# Editing a nanobody against an Hpt domain-containing protein

Our target is an Hpt domain-containing protein from Treponema phagedenis.

Target sequence: MSMDKSTVLNASLALERLGGDTEIYDSLRKTFLEVYANDIEKSLKPVFSLPVSELFSDAEAAHVTHQLKGAALSIGAEKLGNLASEINNLLREQHTSTEQLIEQLTAMLNDLRKYYAQTRAALQA

Starting nanobody, numbered sequentially along the chain: QVQLVESGGGLVQAGDSLRLSCAASGLTSDIILMGWFRQAPGREREFVASINWFGGVIYGTDSVKGRFAISRDNAKNTMYLQMNSLKPEDTAVYYCAAVTYDYDDDVNLYWGQGTQVTVSS

Every structure and outcome here is a computational prediction, and none comes from an experiment.

## I to L at position 32

We begin in the binder's CDR1, with I to L at position 32, an edit predicted to be harmless. Both side chains rest against target G70, where the lack of a side chain leaves room for a hydrophobic neighbor. A few contacts shift elsewhere, with no net benefit, so we keep the starting design.

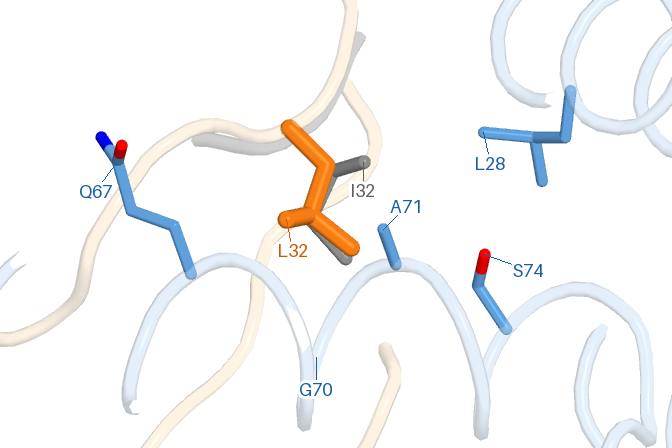
I to L at position 32 near target L28, G70 and A71, with the old side chain gray, the new one orange and target residues blue. Only one of the repeated predictions is pictured each time, with dashes for its possible hydrogen bonds; the text follows the consensus of the predictions, so the two can differ.

## S to D at position 50

In CDR2, S to D at position 50 makes no appreciable difference to the prediction. The serine only grazes target S27, while the aspartate hydrogen-bonds to target S27 and T31. Those bonds may merely repay the cost of taking a charge out of water. We leave this edit behind.

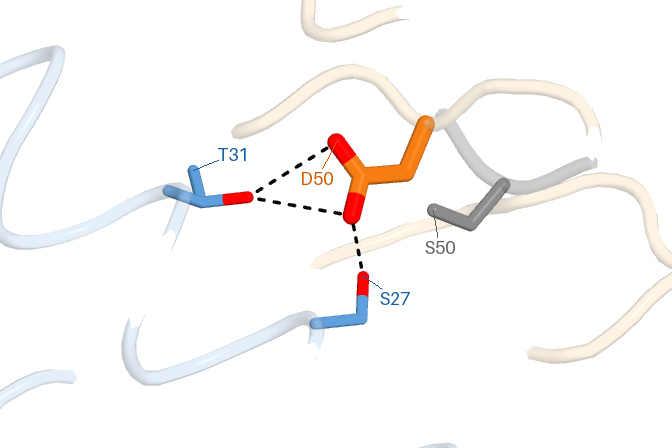
S to D at position 50, with target S27 and T31.

## W to F at position 53, V to Y at 99, D to E at 105

This candidate combines W to F at position 53 in CDR2 with V to Y at 99 and D to E at 105 in CDR3. The calculation strongly disfavors it, and we drop it.

Originally, binder W53 lies against target Y36, Q67 and A71, binder V99 meets target L18 and L28, and binder D105 forms a salt bridge with target K69. Afterward, the nanobody cannot be placed reliably. Tyrosine might crowd the two leucines, but we cannot single out any edit.

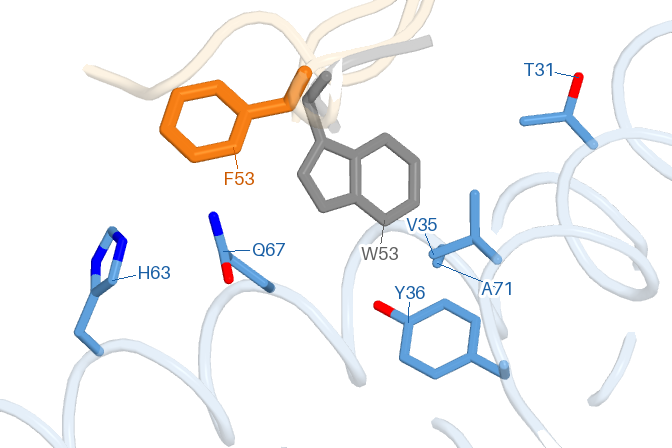
W to F at position 53, with target residues including Y36, Q67 and A71.

## L to I at position 109

What about L to I at position 109, in CDR3? It is predicted to be harmless. Either side chain covers target L18 and I24, so this hydrophobic patch seems indifferent to where the chain branches. The starting design remains the best design so far.

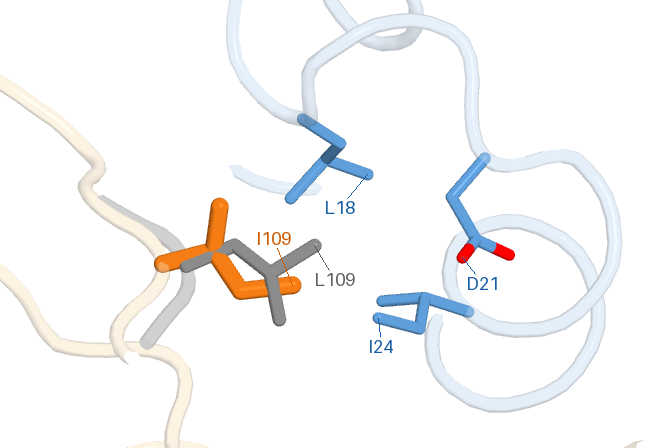
L to I at position 109, with target L18, D21 and I24.

## I to L at position 32, F to N at 54, G to F at 55

Now we pair I to L at position 32 with two CDR2 edits, F to N at 54 and G to F at 55. The calculation favors this candidate, and all three edits go into the best design so far.

Binder L32 still meets target G70. The ring at 54 used to cover target V35, whereas the asparagine just brushes target Q67. The new phenylalanine at 55 takes over V35, from a position that had no stable contact. Since the edit at 32 was neutral alone, moving the ring is a plausible source of the gain, though neither CDR2 edit is tested separately.

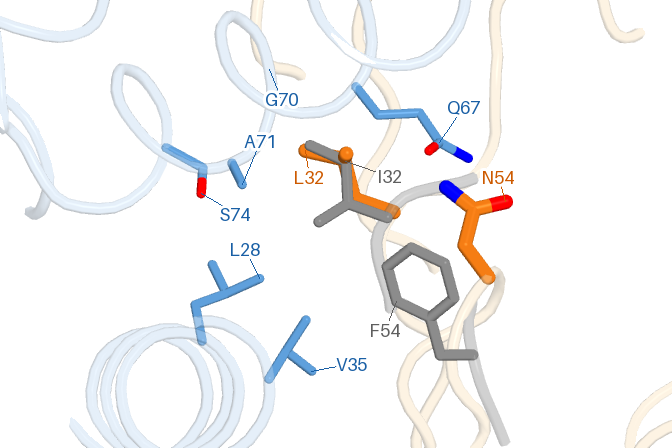
I to L at position 32 and F to N at 54, with target residues including V35, Q67 and G70.

## N to L at position 52, Y to A at 59, Y to L at 103

Next come N to L at position 52 and Y to A at 59 in CDR2, plus Y to L at 103 in CDR3. Together they are predicted to be very harmful, and none is kept.

Leucine at 52 retains target T31 and adds V35. Alanine at 59, however, gives up the tyrosine's contact with target S27 and K30. Binder Y103 lay against target H66 and R92, with a backbone hydrogen bond to K69, and leucine only skims them. Removing two rings may cost too much contact, but the blame cannot be divided.

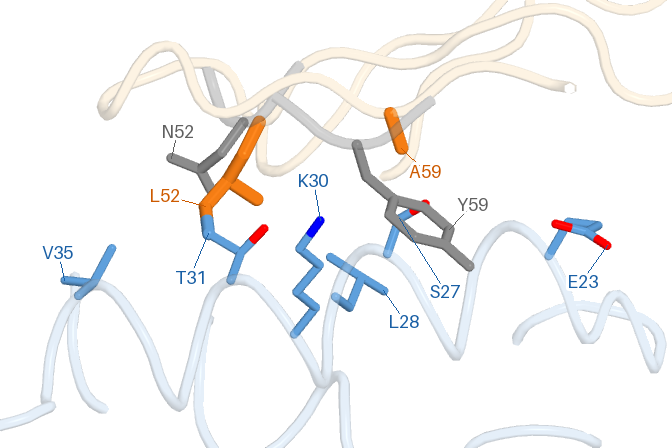
Y to A at position 59 and N to L at 52, with target residues including S27, K30, T31 and V35.

## Y to D at position 103

On its own, Y to D at position 103 is predicted to be harmless. The aspartate loses the tyrosine's contact with target R92 and the backbone hydrogen bond, staying only faintly in touch with target H66 and K69. Apparently the ring is dispensable, but nothing is gained, so tyrosine stays.

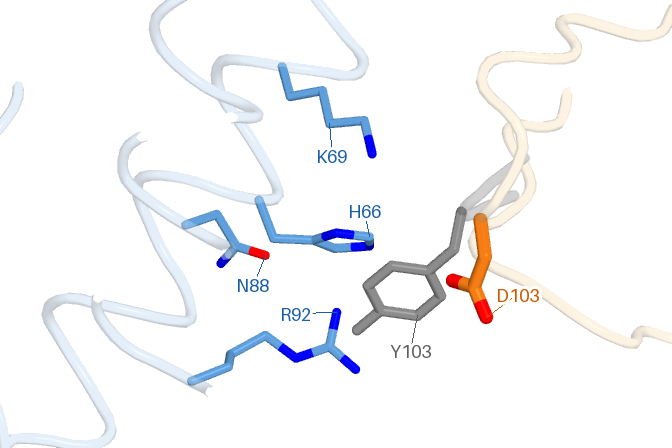
Y to D at position 103, with target H66, K69, N88 and R92.

## L to F at position 32, N to F at 54, V to I at 57

Here we make L to F at position 32, N to F at 54 and, also in CDR2, V to I at 57. The calculation disfavors the set, so we discard it.

Binder residue 32 moves from target G70 to L28 and A71. At 54, light contact with target Q67 becomes fuller contact with H63 and Q67, and residue 57 trades target T31 for E34. The larger side chains find partners, yet leaving G70 and T31 may matter more.

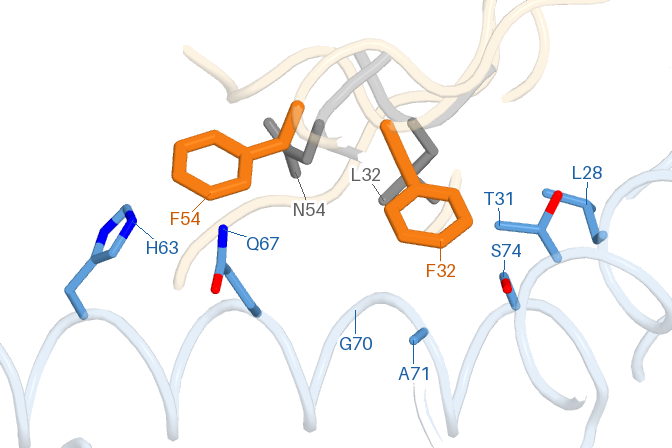
L to F at position 32 and N to F at 54, with target residues including L28, H63, Q67, G70 and A71.

## Y to F at position 103

With Y to F at position 103, the prediction is essentially unchanged. The ring still leans on target H66, while the contact with target R92 and the backbone bond to K69 disappear. Those interactions again look optional, and the best design so far stands.

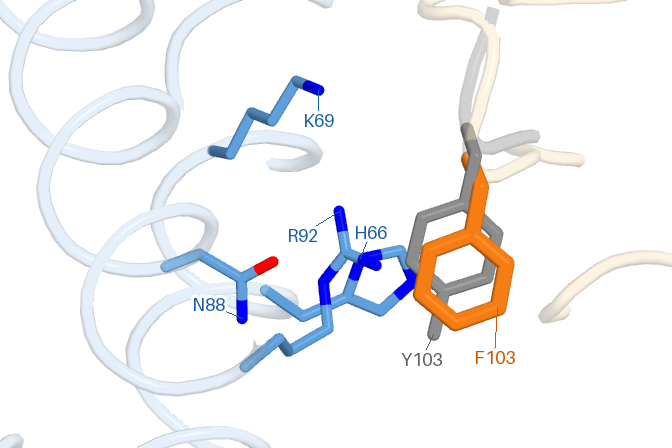
Y to F at position 103, with target H66, K69, N88 and R92.

## V to L at position 57

V to L at position 57 is predicted to be helpful, and we carry it forward. Valine touches target T31, and the longer leucine spans both T31 and E34. Polar residues like these also offer carbon surface, which leucine seems well shaped to cover. Two hydrogen bonds appear elsewhere and may contribute, from binder Y59 to the backbone of target T31 and from binder D105 to target S85.

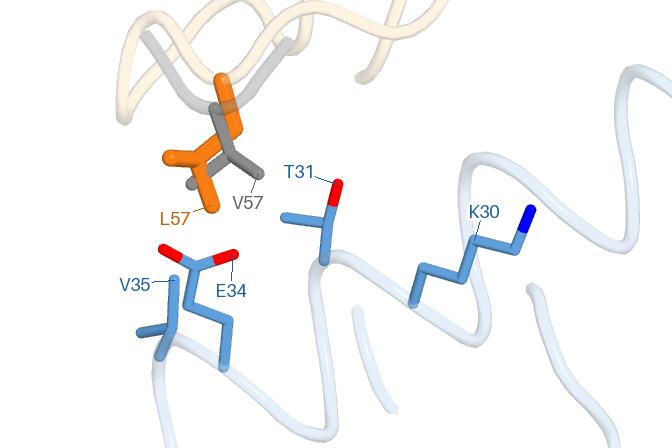
V to L at position 57, with target K30, T31, E34 and V35.

## Y to M at position 103

The calculation disfavors Y to M at position 103, so it is not adopted. Where tyrosine rests on target H66 and R92, methionine makes only glancing contact with these and K69. Hydrogen bonds from binder D102's backbone to target K69 and from binder D105 to target S85 also vanish. Aspartate gave up the ring without penalty, so the disturbance to neighboring residues may be the better explanation.

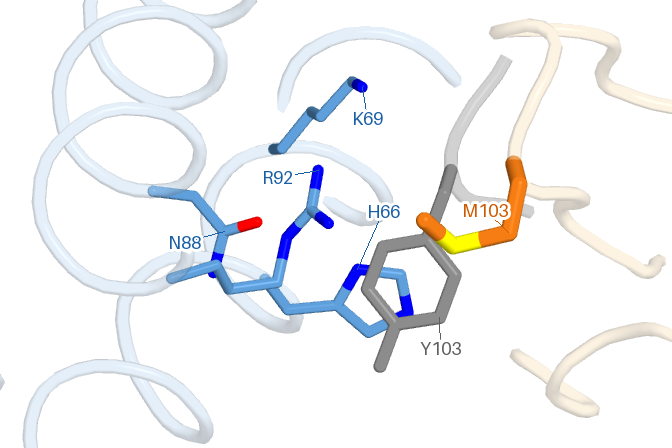
Y to M at position 103, with target H66, K69, N88 and R92.

## Y to L at position 101

Also in CDR3, Y to L at position 101 is favored by the calculation and joins the best design so far. The tyrosine presses against target H66, Q67 and G70, while the leucine only lightly touches target K69, G70 and L73, so its own contacts do not explain the gain. Binder F55 now reaches target Q67, and binder D105 settles against target K69, although some other contacts are lost. Perhaps the smaller residue lets the loops seat better.

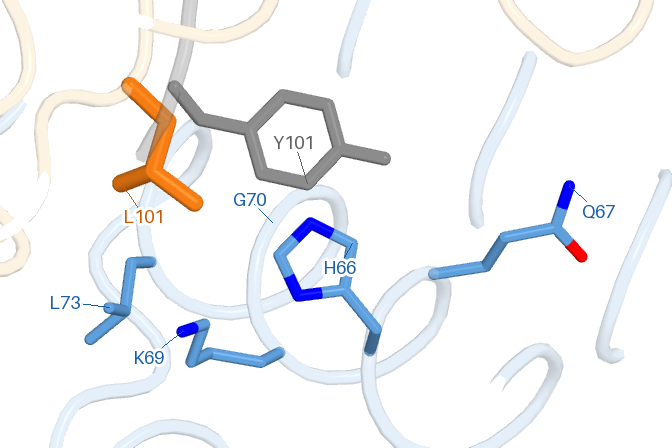
Y to L at position 101, with target H66, Q67, K69, G70 and L73.

## L to K at position 57, L to N at 101, V to Y at 107

Consider L to K at position 57, L to N at 101 and, further along CDR3, V to Y at 107. This combination is predicted to be harmful, and we set it aside.

Lysine keeps target T31 and forms a salt bridge with E34. Asparagine replaces leucine's light contacts with hydrogen bonds to target H66 and K69. Tyrosine holds valine's partners, target L73 and S74, adds R17 and L18, and hydrogen-bonds to the backbone of A14. But binder D105 loses its salt bridge to target K69, and binder F55 leaves target Q67. The new polar bonds may not compensate.

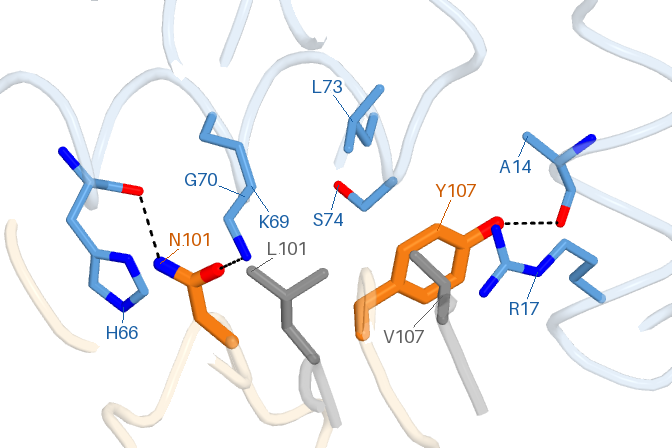
V to Y at position 107 and L to N at 101, with target residues including A14, R17, H66, K69 and L73.

## Y to D at position 59

Y to D at position 59 comes out as harmless in the calculation. Tyrosine lies along target S27 and K30 and hydrogen-bonds to the backbone of T31. Aspartate instead hydrogen-bonds to S27 and makes a salt bridge with K30. The two ways of engaging this helix seem comparable, and we retain tyrosine.

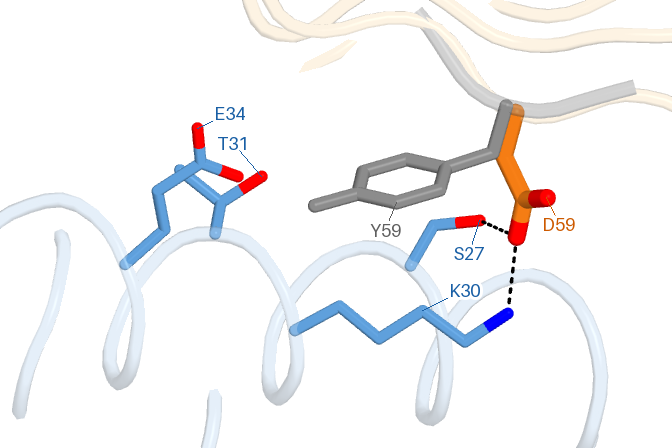
Y to D at position 59, with target S27, K30, T31 and E34.

## F to A at position 55, L to I at 57, L to F at 101

Taken together, F to A at position 55, L to I at 57 and L to F at 101 are disfavored by the calculation, and none goes forward.

Binder F55 covered target T31, V35 and Q67, but alanine scarcely reaches V35. Residue 57 slides from target T31 and E34 to E34 and V35. Phenylalanine at 101 restores the former tyrosine's contacts with target H66, Q67 and G70. Each edit alters a position from an earlier gain, so any of them could contribute.

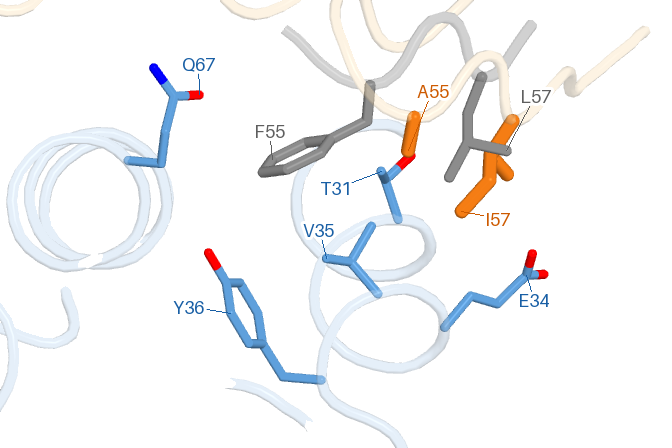
L to I at position 57 and F to A at 55, with target residues including T31, E34, V35 and Q67.

## L to T at position 32

Back in CDR1, L to T at position 32 is predicted to be harmful, so leucine stays. Threonine leaves target G70 and only brushes target L28 and S74, while binder V107 loses S74. Because isoleucine and leucine both suit this spot, we can infer that threonine is too small or too polar.

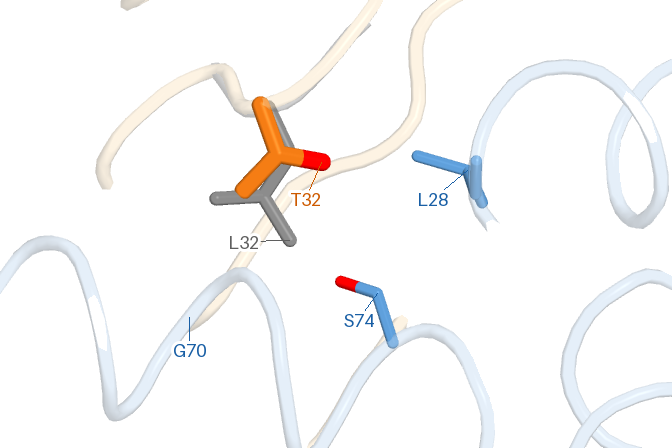
L to T at position 32, with target L28, G70 and S74.

## L to D at position 32, N to H at 52, V to W at 107

This candidate carries L to D at position 32, N to H at 52 and V to W at 107. The calculation disfavors it heavily, and we do not keep it.

Like threonine, aspartate abandons target G70 for faint contact with L28 and S74. Histidine preserves asparagine's contact with target T31. Tryptophan swings away from valine's partners, target L73 and S74, toward A14, R17 and L18, and binder V99 loses L18. A charge in a nonpolar spot and an oversized ring are both plausible causes.

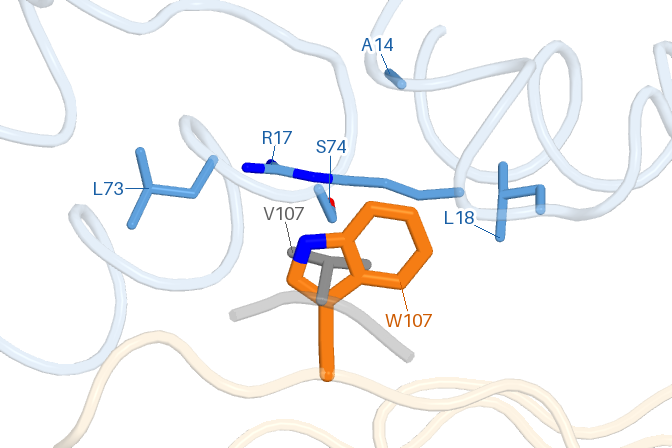
V to W at position 107, with target A14, R17, L18, L73 and S74.

## What this target wants from a binder

The best design overall carries I to L at position 32, F to N at 54, G to F at 55, V to L at 57 and Y to L at 101. The calculation favors it by a wide margin over the start, and its modelled interface is confident.

Final sequence: QVQLVESGGGLVQAGDSLRLSCAASGLTSDILLMGWFRQAPGREREFVASINWNFGLIYGTDSVKGRFAISRDNAKNTMYLQMNSLKPEDTAVYYCAAVTLDYDDDVNLYWGQGTQVTVSS

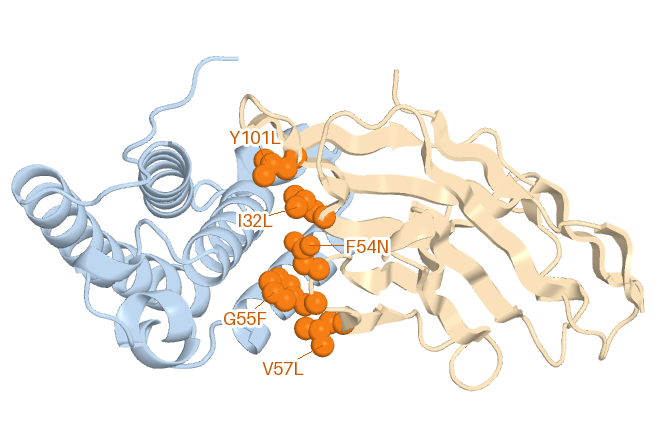
The final complex, with the target pale blue, the binder pale orange and the side chains that differ from the start as orange spheres.

The predictions favor a largely hydrophobic grip on the target's helices. At binder position 32, that means leucine or isoleucine against target G70. In CDR2, the favored arrangement has phenylalanine at 55 over target T31, V35 and Q67, and leucine at 57 across T31 and E34. Position 59 accepts tyrosine or aspartate beside target S27 and K30. In CDR3, leucine is preferred to tyrosine at 101, and either leucine or isoleucine at 109 covers target L18 and I24.

Other contacts persist without having been tested singly. Binder V99 meets target L18, binder V107 meets target L73 and S74, and binder L33 meets target L28. The framework's F37 and F47 cover target D21, I24 and E23. Among the polar links, binder D30 bonds to target H66, and binder D105 to target K69 and S85.

The predictions argue against threonine at binder position 32 and methionine at 103. Large aromatics at 99 or 107 and aspartate at 32 are also suspect, though seen only in combinations. Extra hydrogen bonds and salt bridges do not by themselves improve predicted binding, so check what each edit displaces as well as what it adds.